# Tuning a minibinder against a UspA domain

The target is a UspA domain-containing protein, a member of the universal stress protein family. Its binding site combines an exposed strand edge with neighboring helix, strand and loop surfaces.

Target sequence: MFTFVVGIDTDVGRAETQAETIASMPLEADEVTAVLVHSFAENREGGTVEQVKSVRVAQSRLEDAGIEVTPEGYGGDAAKAILNVADDYDADQIVVAGRKRTPTGKVLFGSVTQSVILDTERPVLVCSGDD

Starting binder, 93 residues: NDVKKLRIEPNKKGPDTHPIDPEPKILNFDDDDDEDDKEYYFEFVLFKDGKIYSLDVYAEASNVLKAQAELTRLLREETGAEAFAIVKIELIR

Computed backbone of the complex, before any changes:
């Protein structure tokens, strides 16, 4: 079983890109599982991770490809949440977004993404939401 | 191992020229006739000595999922970098 741990923020477009990137890989869907990690930047008002629109969109896209999905909600620091979930599930690969473009067109990582990259030995795929 | 042949080139768009891989390298792990192998392009970003570098990596492999882990391991051995990210994967042919 190949396990992705996917860090999902609130941006629906980035979440769609992450899910599409995974779903479009030449993989056997019944040999793959995805854990979607969302960290609530503020206290929750009583909702669940499944109620976050970006998580629902990514989950739906992956399930349409036949991939089993487990959403996980965390309070607090997003990078730590992603890394802790990856350790808990013994993830084969971490998938994040948070790339941005400089005025010169170079790709830079957001702080959450860079923290994840620097603090794991697991393979990390950083999806792009380019224009 | 799933990776059969590997070619590493410095990405000319990177922030700095990095001495860890000043010239293209080709690594061949077996003489394969495997019809199922495909060629993939990966863009890697490496973190070494407080700096960020980009590499173009071309690999012949049959399993893109396993190849990513194998490539990360091989690149760590070849470059000595502390951390890696894959920022692009393309099937070439």
């Amino acid at each position: 079983m190949f396990t992705f741990v996917v860090g999902i923020d609130t941006d629906v477009g980035r979440a769609e890109t992450q899910a599409e990137t995974i779903a479009s890989m030449p993989l056997e869907a019944d040999e793959v599982t995805a854990v979607l990690v969302h960290s609530f930047a503020e206290n929750r008002e009583g909702g669940t991770v499944e109620q976050v629109k970006s998580v629902r969109v990514a989950q739906s896209r992956l399930e349409d490809a036949g991939i089993e999905v487990t959403p996980e909600g965390y309070g607090g620091d997003a990078a730590k949440a992603i890394l802790n979930v990856a350790d808990d599930y013994d993830a084969d690969q971490i998938v994040v977004a948070g790339r941005k473009r400089t005025p010169t067109g170079k790709v830079l990582f957001g702080s959450v993404t860079q923290s994840v990259i620097l603090d794991t030995e697991r393979p990390v795929l950083v999806c792009s939401g380019d224009d | 191992n799933d990776v059969k042949k590997l070619r590493i080139e410095p990405n000319k768009k990177g922030p700095d020229t990095h001495p860890i891989d000043p010239e293209p390298k080709i690594l061949n792990f077996d003489d394969d006739d495997d019809e199922d192998d495909k060629e993939y392009y990966f863009e890697f970003v490496l973190f070494k000595d407080g700096k960020i570098y980009s590499l173009d990596v071309y690999a012949e492999a049959s399993n893109v999922l396993k190849a990513q882990a194998e490539l990360t391991r091989l690149l760590r051995e070849e470059t000595g970098a502390e951390a890696f990210a894959i920022v692009k994967i393309e099937l070439i042919r």

At the start, binder strand 4 pairs with that edge through backbone hydrogen bonds from I86 to target V124 and V126, while binder strand 2 and helix 1 add side-chain contacts.

None of these binders has been made or tested, so every structure and binding effect is a prediction. Each mutant is built from and compared with the reference, the best design so far. Residues belong to the binder unless assigned to the target.

## Strand 4 and its surroundings

The first mutant combines V64A and V87N. V64, on helix 1, rests against target P26, and V87, on strand 4, against target F109. In the prediction, the pair appears to compromise binding severely. No reliable bound arrangement emerges. Both mutations remove nonpolar surface, so either could be responsible.

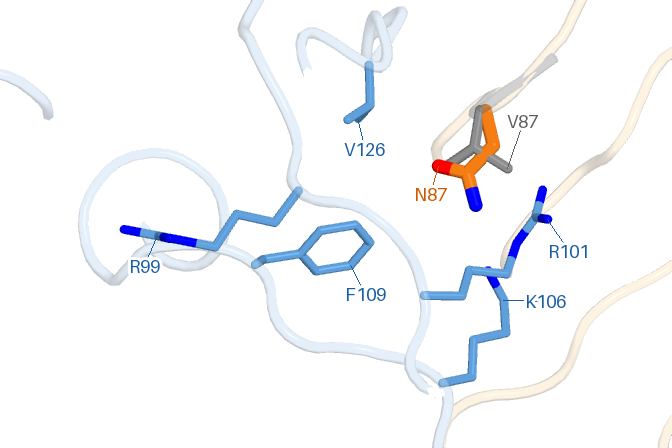
V87N near target R99, R101, K106, F109 and V126, with the old side chain gray, the new one orange and target residues blue. Each close-up shows one of several predicted models, with close polar atoms joined by dashes; a bond that most other predictions lack is treated as absent in the text.

Next come F47Q and I86F. F47, on strand 2, covers target F109, Q114, I117 and L118, while the I86 side chain meets target L125. Relative to the reference, these mutations make the predicted interaction weaker. F86 preserves the strand pairing, but Q47 only grazes target Q114, and V87 loses target F109. The lost hydrophobic cover probably outweighs new contacts with target P26 and L27, though F86 may contribute.

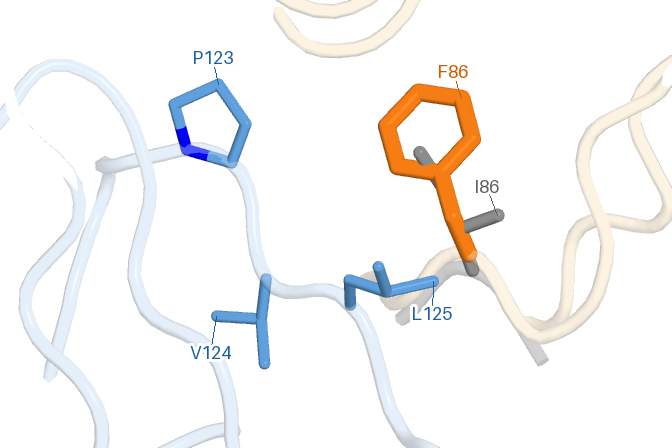
I86F beside target P123, V124 and L125.

G14E alters a loop glycine that brushes target K106, and V87M replaces the valine against target F109. Mutant and reference are predicted to bind about equally. E14 stays peripheral, while M87 reaches target R99, V107, F109 and V126 and makes a backbone hydrogen bond to that arginine. More contacts need not mean a better design.

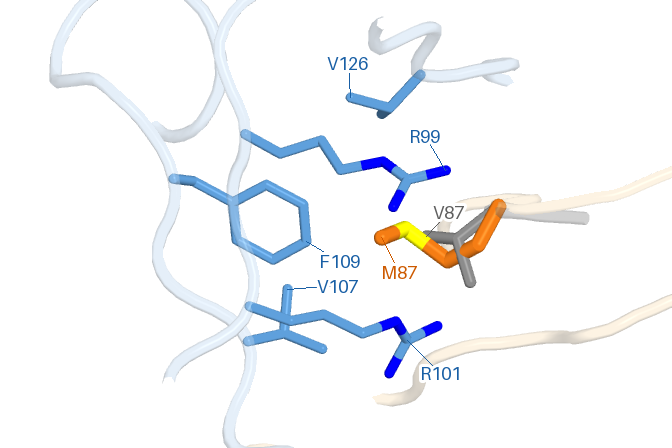
V87M among target R99, R101, V107, F109 and V126.

The binder is next changed by R76K, where helix 1 skims target E121, and I86M, over target L125. The computed result is no net effect on binding. K76 forms a salt bridge with target E121, and M86 adds target P123 while retaining the pairing. Both mutations conserve chemical character, which may explain the tolerance.

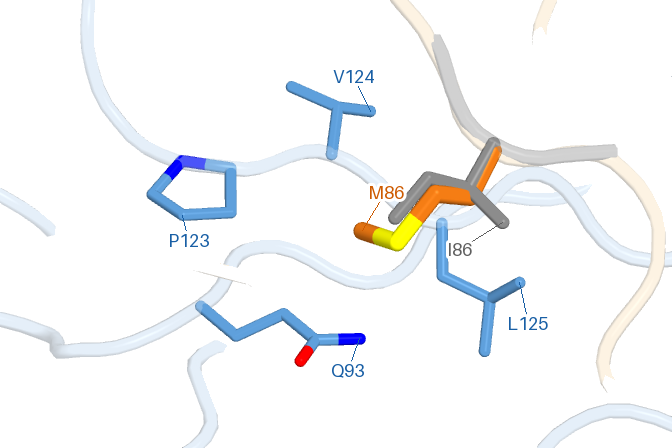
I86M near target Q93, P123, V124 and L125.

P15I replaces a loop proline lightly touching target K106, and A85S a strand 4 alanine lying against target I117. Following these mutations, the binder is expected to bind far more weakly. The complex cannot be placed with confidence. A hydroxyl may be costly on this nonpolar surface, and losing proline may loosen the loop.

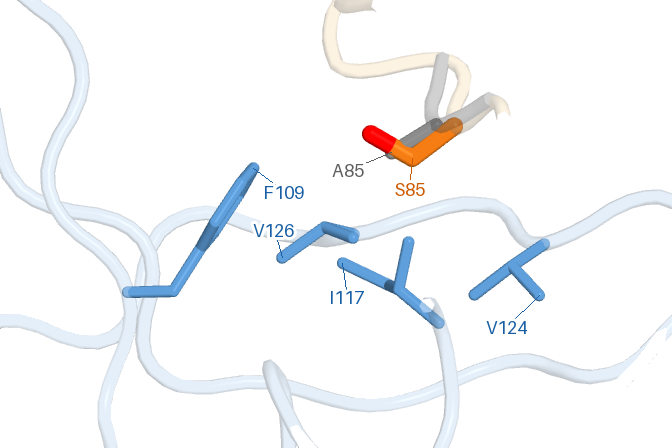
A85S near target F109, I117, V124 and V126.

K13E reverses a loop charge with no steady partner, and A83K lengthens a strand 4 residue against target I117 and L118. Against the reference, predicted binding is a tie. E13 grazes target T104. K83 keeps target L118, hydrogen-bonds to the backbone of target T120 and forms a salt bridge with target E121, perhaps offsetting its lost packing on target I117.

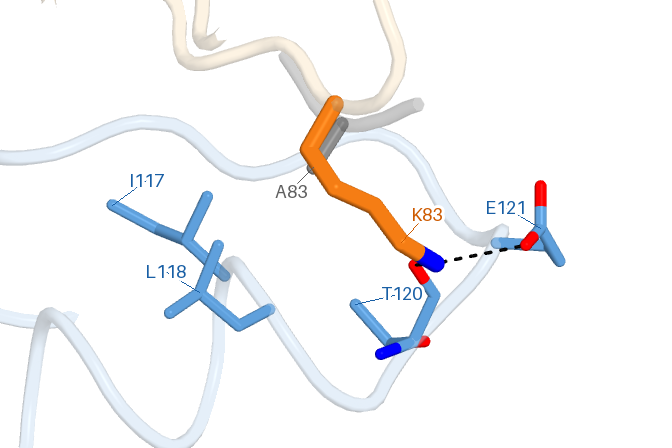
A83K beside target I117, L118, T120 and E121.

A83V puts a branched side chain at that same position, while V87E introduces an acid where valine meets target F109. The pair appears to damage modelled binding badly, leaving no dependable pose. Burying a carboxylate beside an aromatic ring is a plausible cause, although V83 is not tested alone.

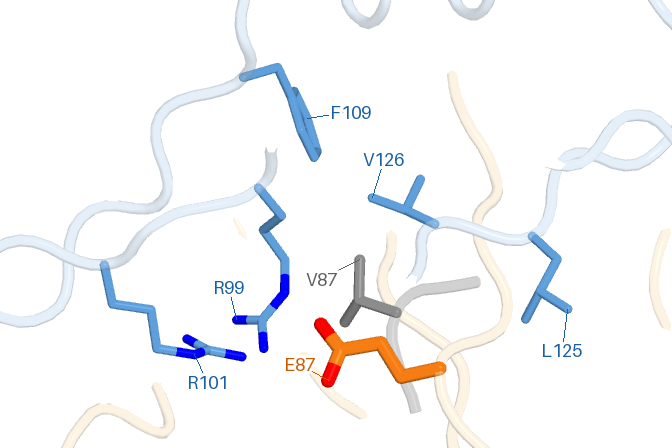
V87E near target R99, R101, F109, L125 and V126.

A85L and I86F enlarge adjacent residues that touch target I117 and L125, respectively. They make the predicted interaction much weaker than the reference's. Without a trustworthy pose the reason is conjecture, but the extra bulk may hold the paired strands apart. The starting design remains the reference.

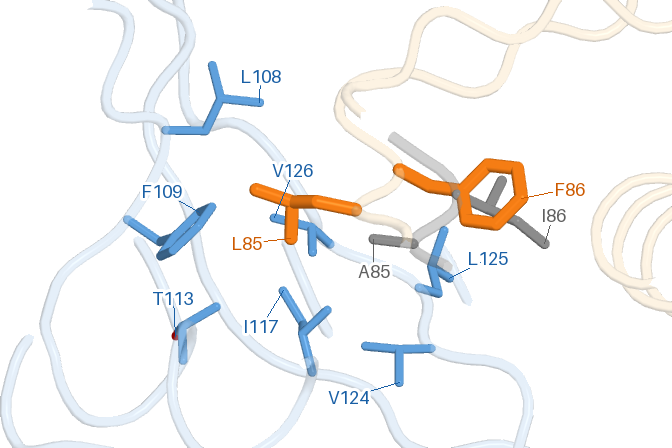
A85L and I86F with nearby target residues, including F109, I117 and L125.

## Helix 1 and the interface rim

K38Q changes a strand 2 residue with no lasting target contact, and A69V a helix 1 alanine that just reaches target P123. This mutant is predicted to bind tighter than the reference. V69 settles against target F2 and P123, while V45 gains target V107 and V87 gains target R99. Since Q38 still lacks a partner, better hydrophobic filling by V69 is the likelier explanation, though the two are not separated. Both mutations carry forward.

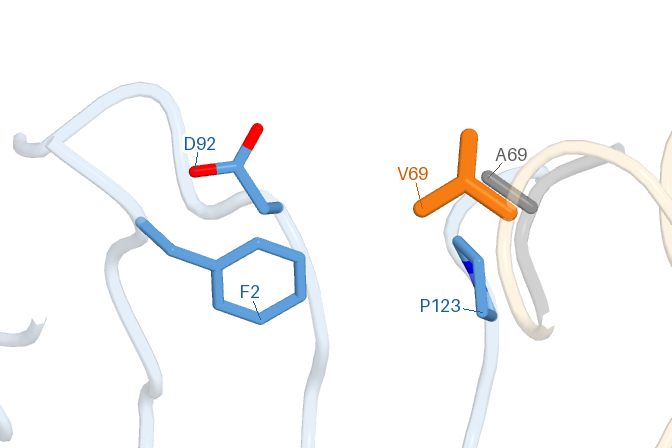
A69V near target F2, D92 and P123.

D16G removes a loop side chain that brushes target K106, and F84V shrinks a strand 4 residue at the fringe of target I117 and V124. Following these mutations, the binder is predicted to bind more strongly. G16 has no steady contact, V84 only grazes target I117, and R76 gains a salt bridge with target E121. The local contacts do not explain the gain. Both mutations join the reference.

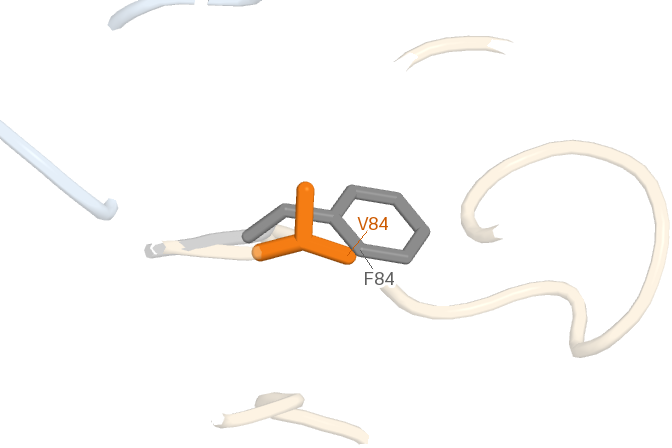
F84V, with no target residue close enough to draw.

F29L, in a loop, and A61S, on strand 3, alter residues without stable target contacts. In predicted binding, mutant and reference finish level. Neither new side chain engages the target, which probably explains the tie.

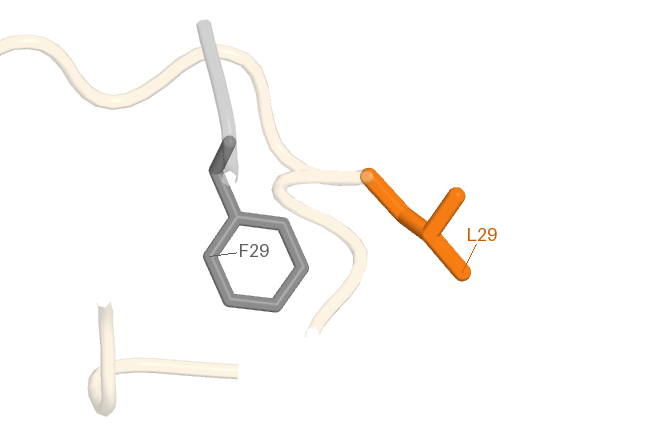
F29L, with the old binder laid onto the new pose and no target residue close enough to draw.

D33E, in a loop, and K66E, on helix 1, also change residues with no regular partner. Computationally, the pair appears neutral. E33 stays unengaged and E66 merely brushes target F2, suggesting that the reversed charge remains solvated.

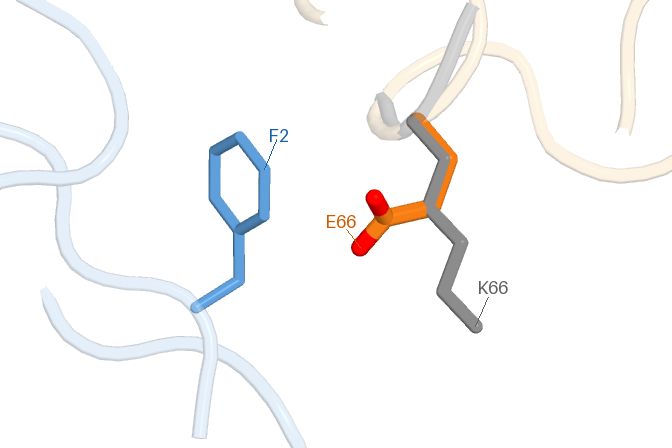
K66E near target F2.

## The central packing surface

A61S returns at its noncontacting position, now with V87T, where valine lies against target R99, V107 and F109. The modelled interaction is neither stronger nor weaker than the reference's. T87 loses target V107, keeps the other two and adds a backbone hydrogen bond to target R99. Threonine's valine-like shape may make its polarity acceptable.

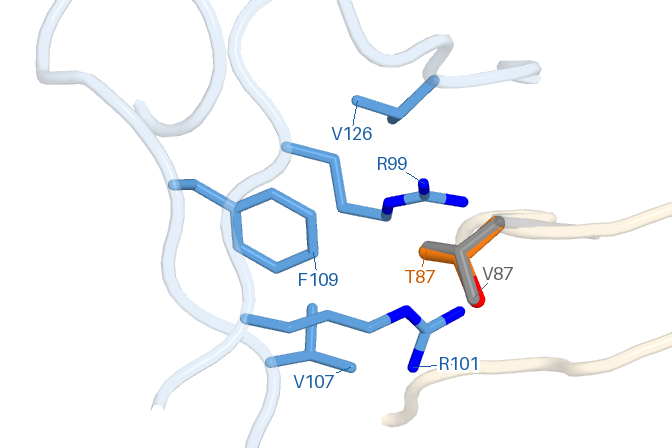
V87T among target R99, R101, V107, F109 and V126.

V45L enlarges a strand 2 residue touching target V107 and F109, and Q68Y replaces the helix 1 glutamine hydrogen-bonded to target Q93. This mutant is expected to bind far more weakly. Both positions retain their partners and Y68 adds target P123, but F47 loses target Q114. Added bulk may shift the binder, although these modest contact changes hardly explain so large a drop.

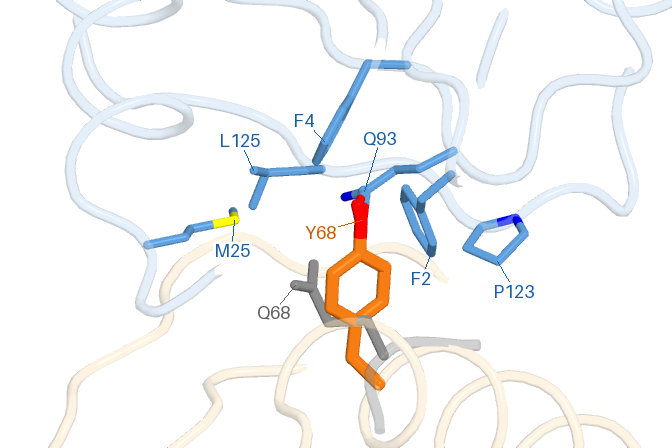
Q68Y with nearby target residues, including F2, Q93 and P123.

The binder is then changed by L65Y, where helix 1 meets target F2 and F4, and I86W, over target L125. What follows is a large predicted impairment. Y65 extends to target M25 and L27, and W86 keeps the pairing and adds packing against target V124, but R76 loses its salt bridge. Either ring may fit only by displacing the rest of the interface.

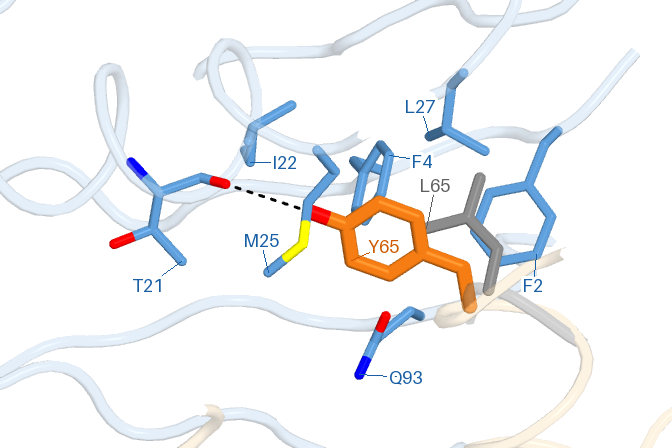
L65Y with nearby target residues, including F2, F4, M25 and L27.

R76K and A85S change the arginine bridging to target E121 and the alanine against target I117. Following these mutations, the binder is computed to bind more weakly. K76 keeps the salt bridge but loses the accompanying packing, and S85 still meets target I117. Serine is the stronger suspect, since both mutants containing it fare poorly, whereas R76K also appears in a neutral one.

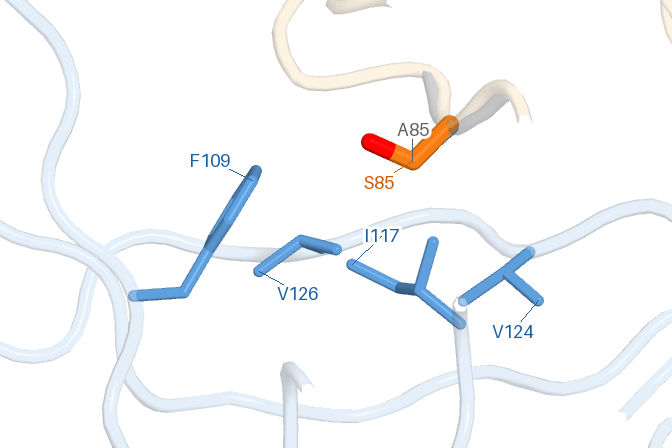
A85S beside target F109, I117, V124 and V126.

## The interface as a whole

The best design carries D16G, K38Q, A69V and F84V. It is predicted to be a far better binder than the start, with a confidently modelled interface.

Final sequence: NDVKKLRIEPNKKGPGTHPIDPEPKILNFDDDDDEDDQEYYFEFVLFKDGKIYSLDVYAEASNVLKAQVELTRLLREETGAEAVAIVKIELIR

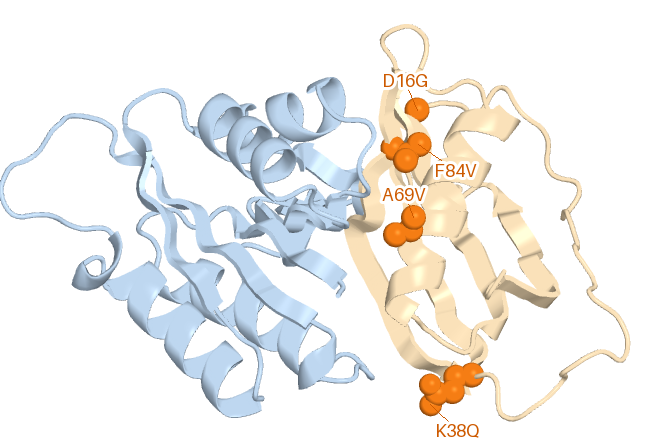
The final complex, with the target pale blue, the binder pale orange and side chains that differ from the start as orange spheres.

The predictions favor a strand paired with target V124 and V126 and lined with modest nonpolar side chains: alanine at 85, isoleucine at 86 and valine at 87. Methionine appears tolerated at 86 or 87, as does threonine at 87. Alongside, V45 and the aromatic F47 cover the hydrophobic patch spanning target V107, F109, I117 and L118.

On helix 1, they favor aliphatic V64, L65 and V69 against target P26, F2 and P123, a hydrogen-bonding Q68 facing target Q93, and a positive residue at 76 for target E121.

Because the mutations come in pairs, the cautions are provisional. The predictions argue against asparagine or glutamate at 87, serine or leucine at 85, a polar replacement for F47, and large aromatic rings at 65, 68 or 86.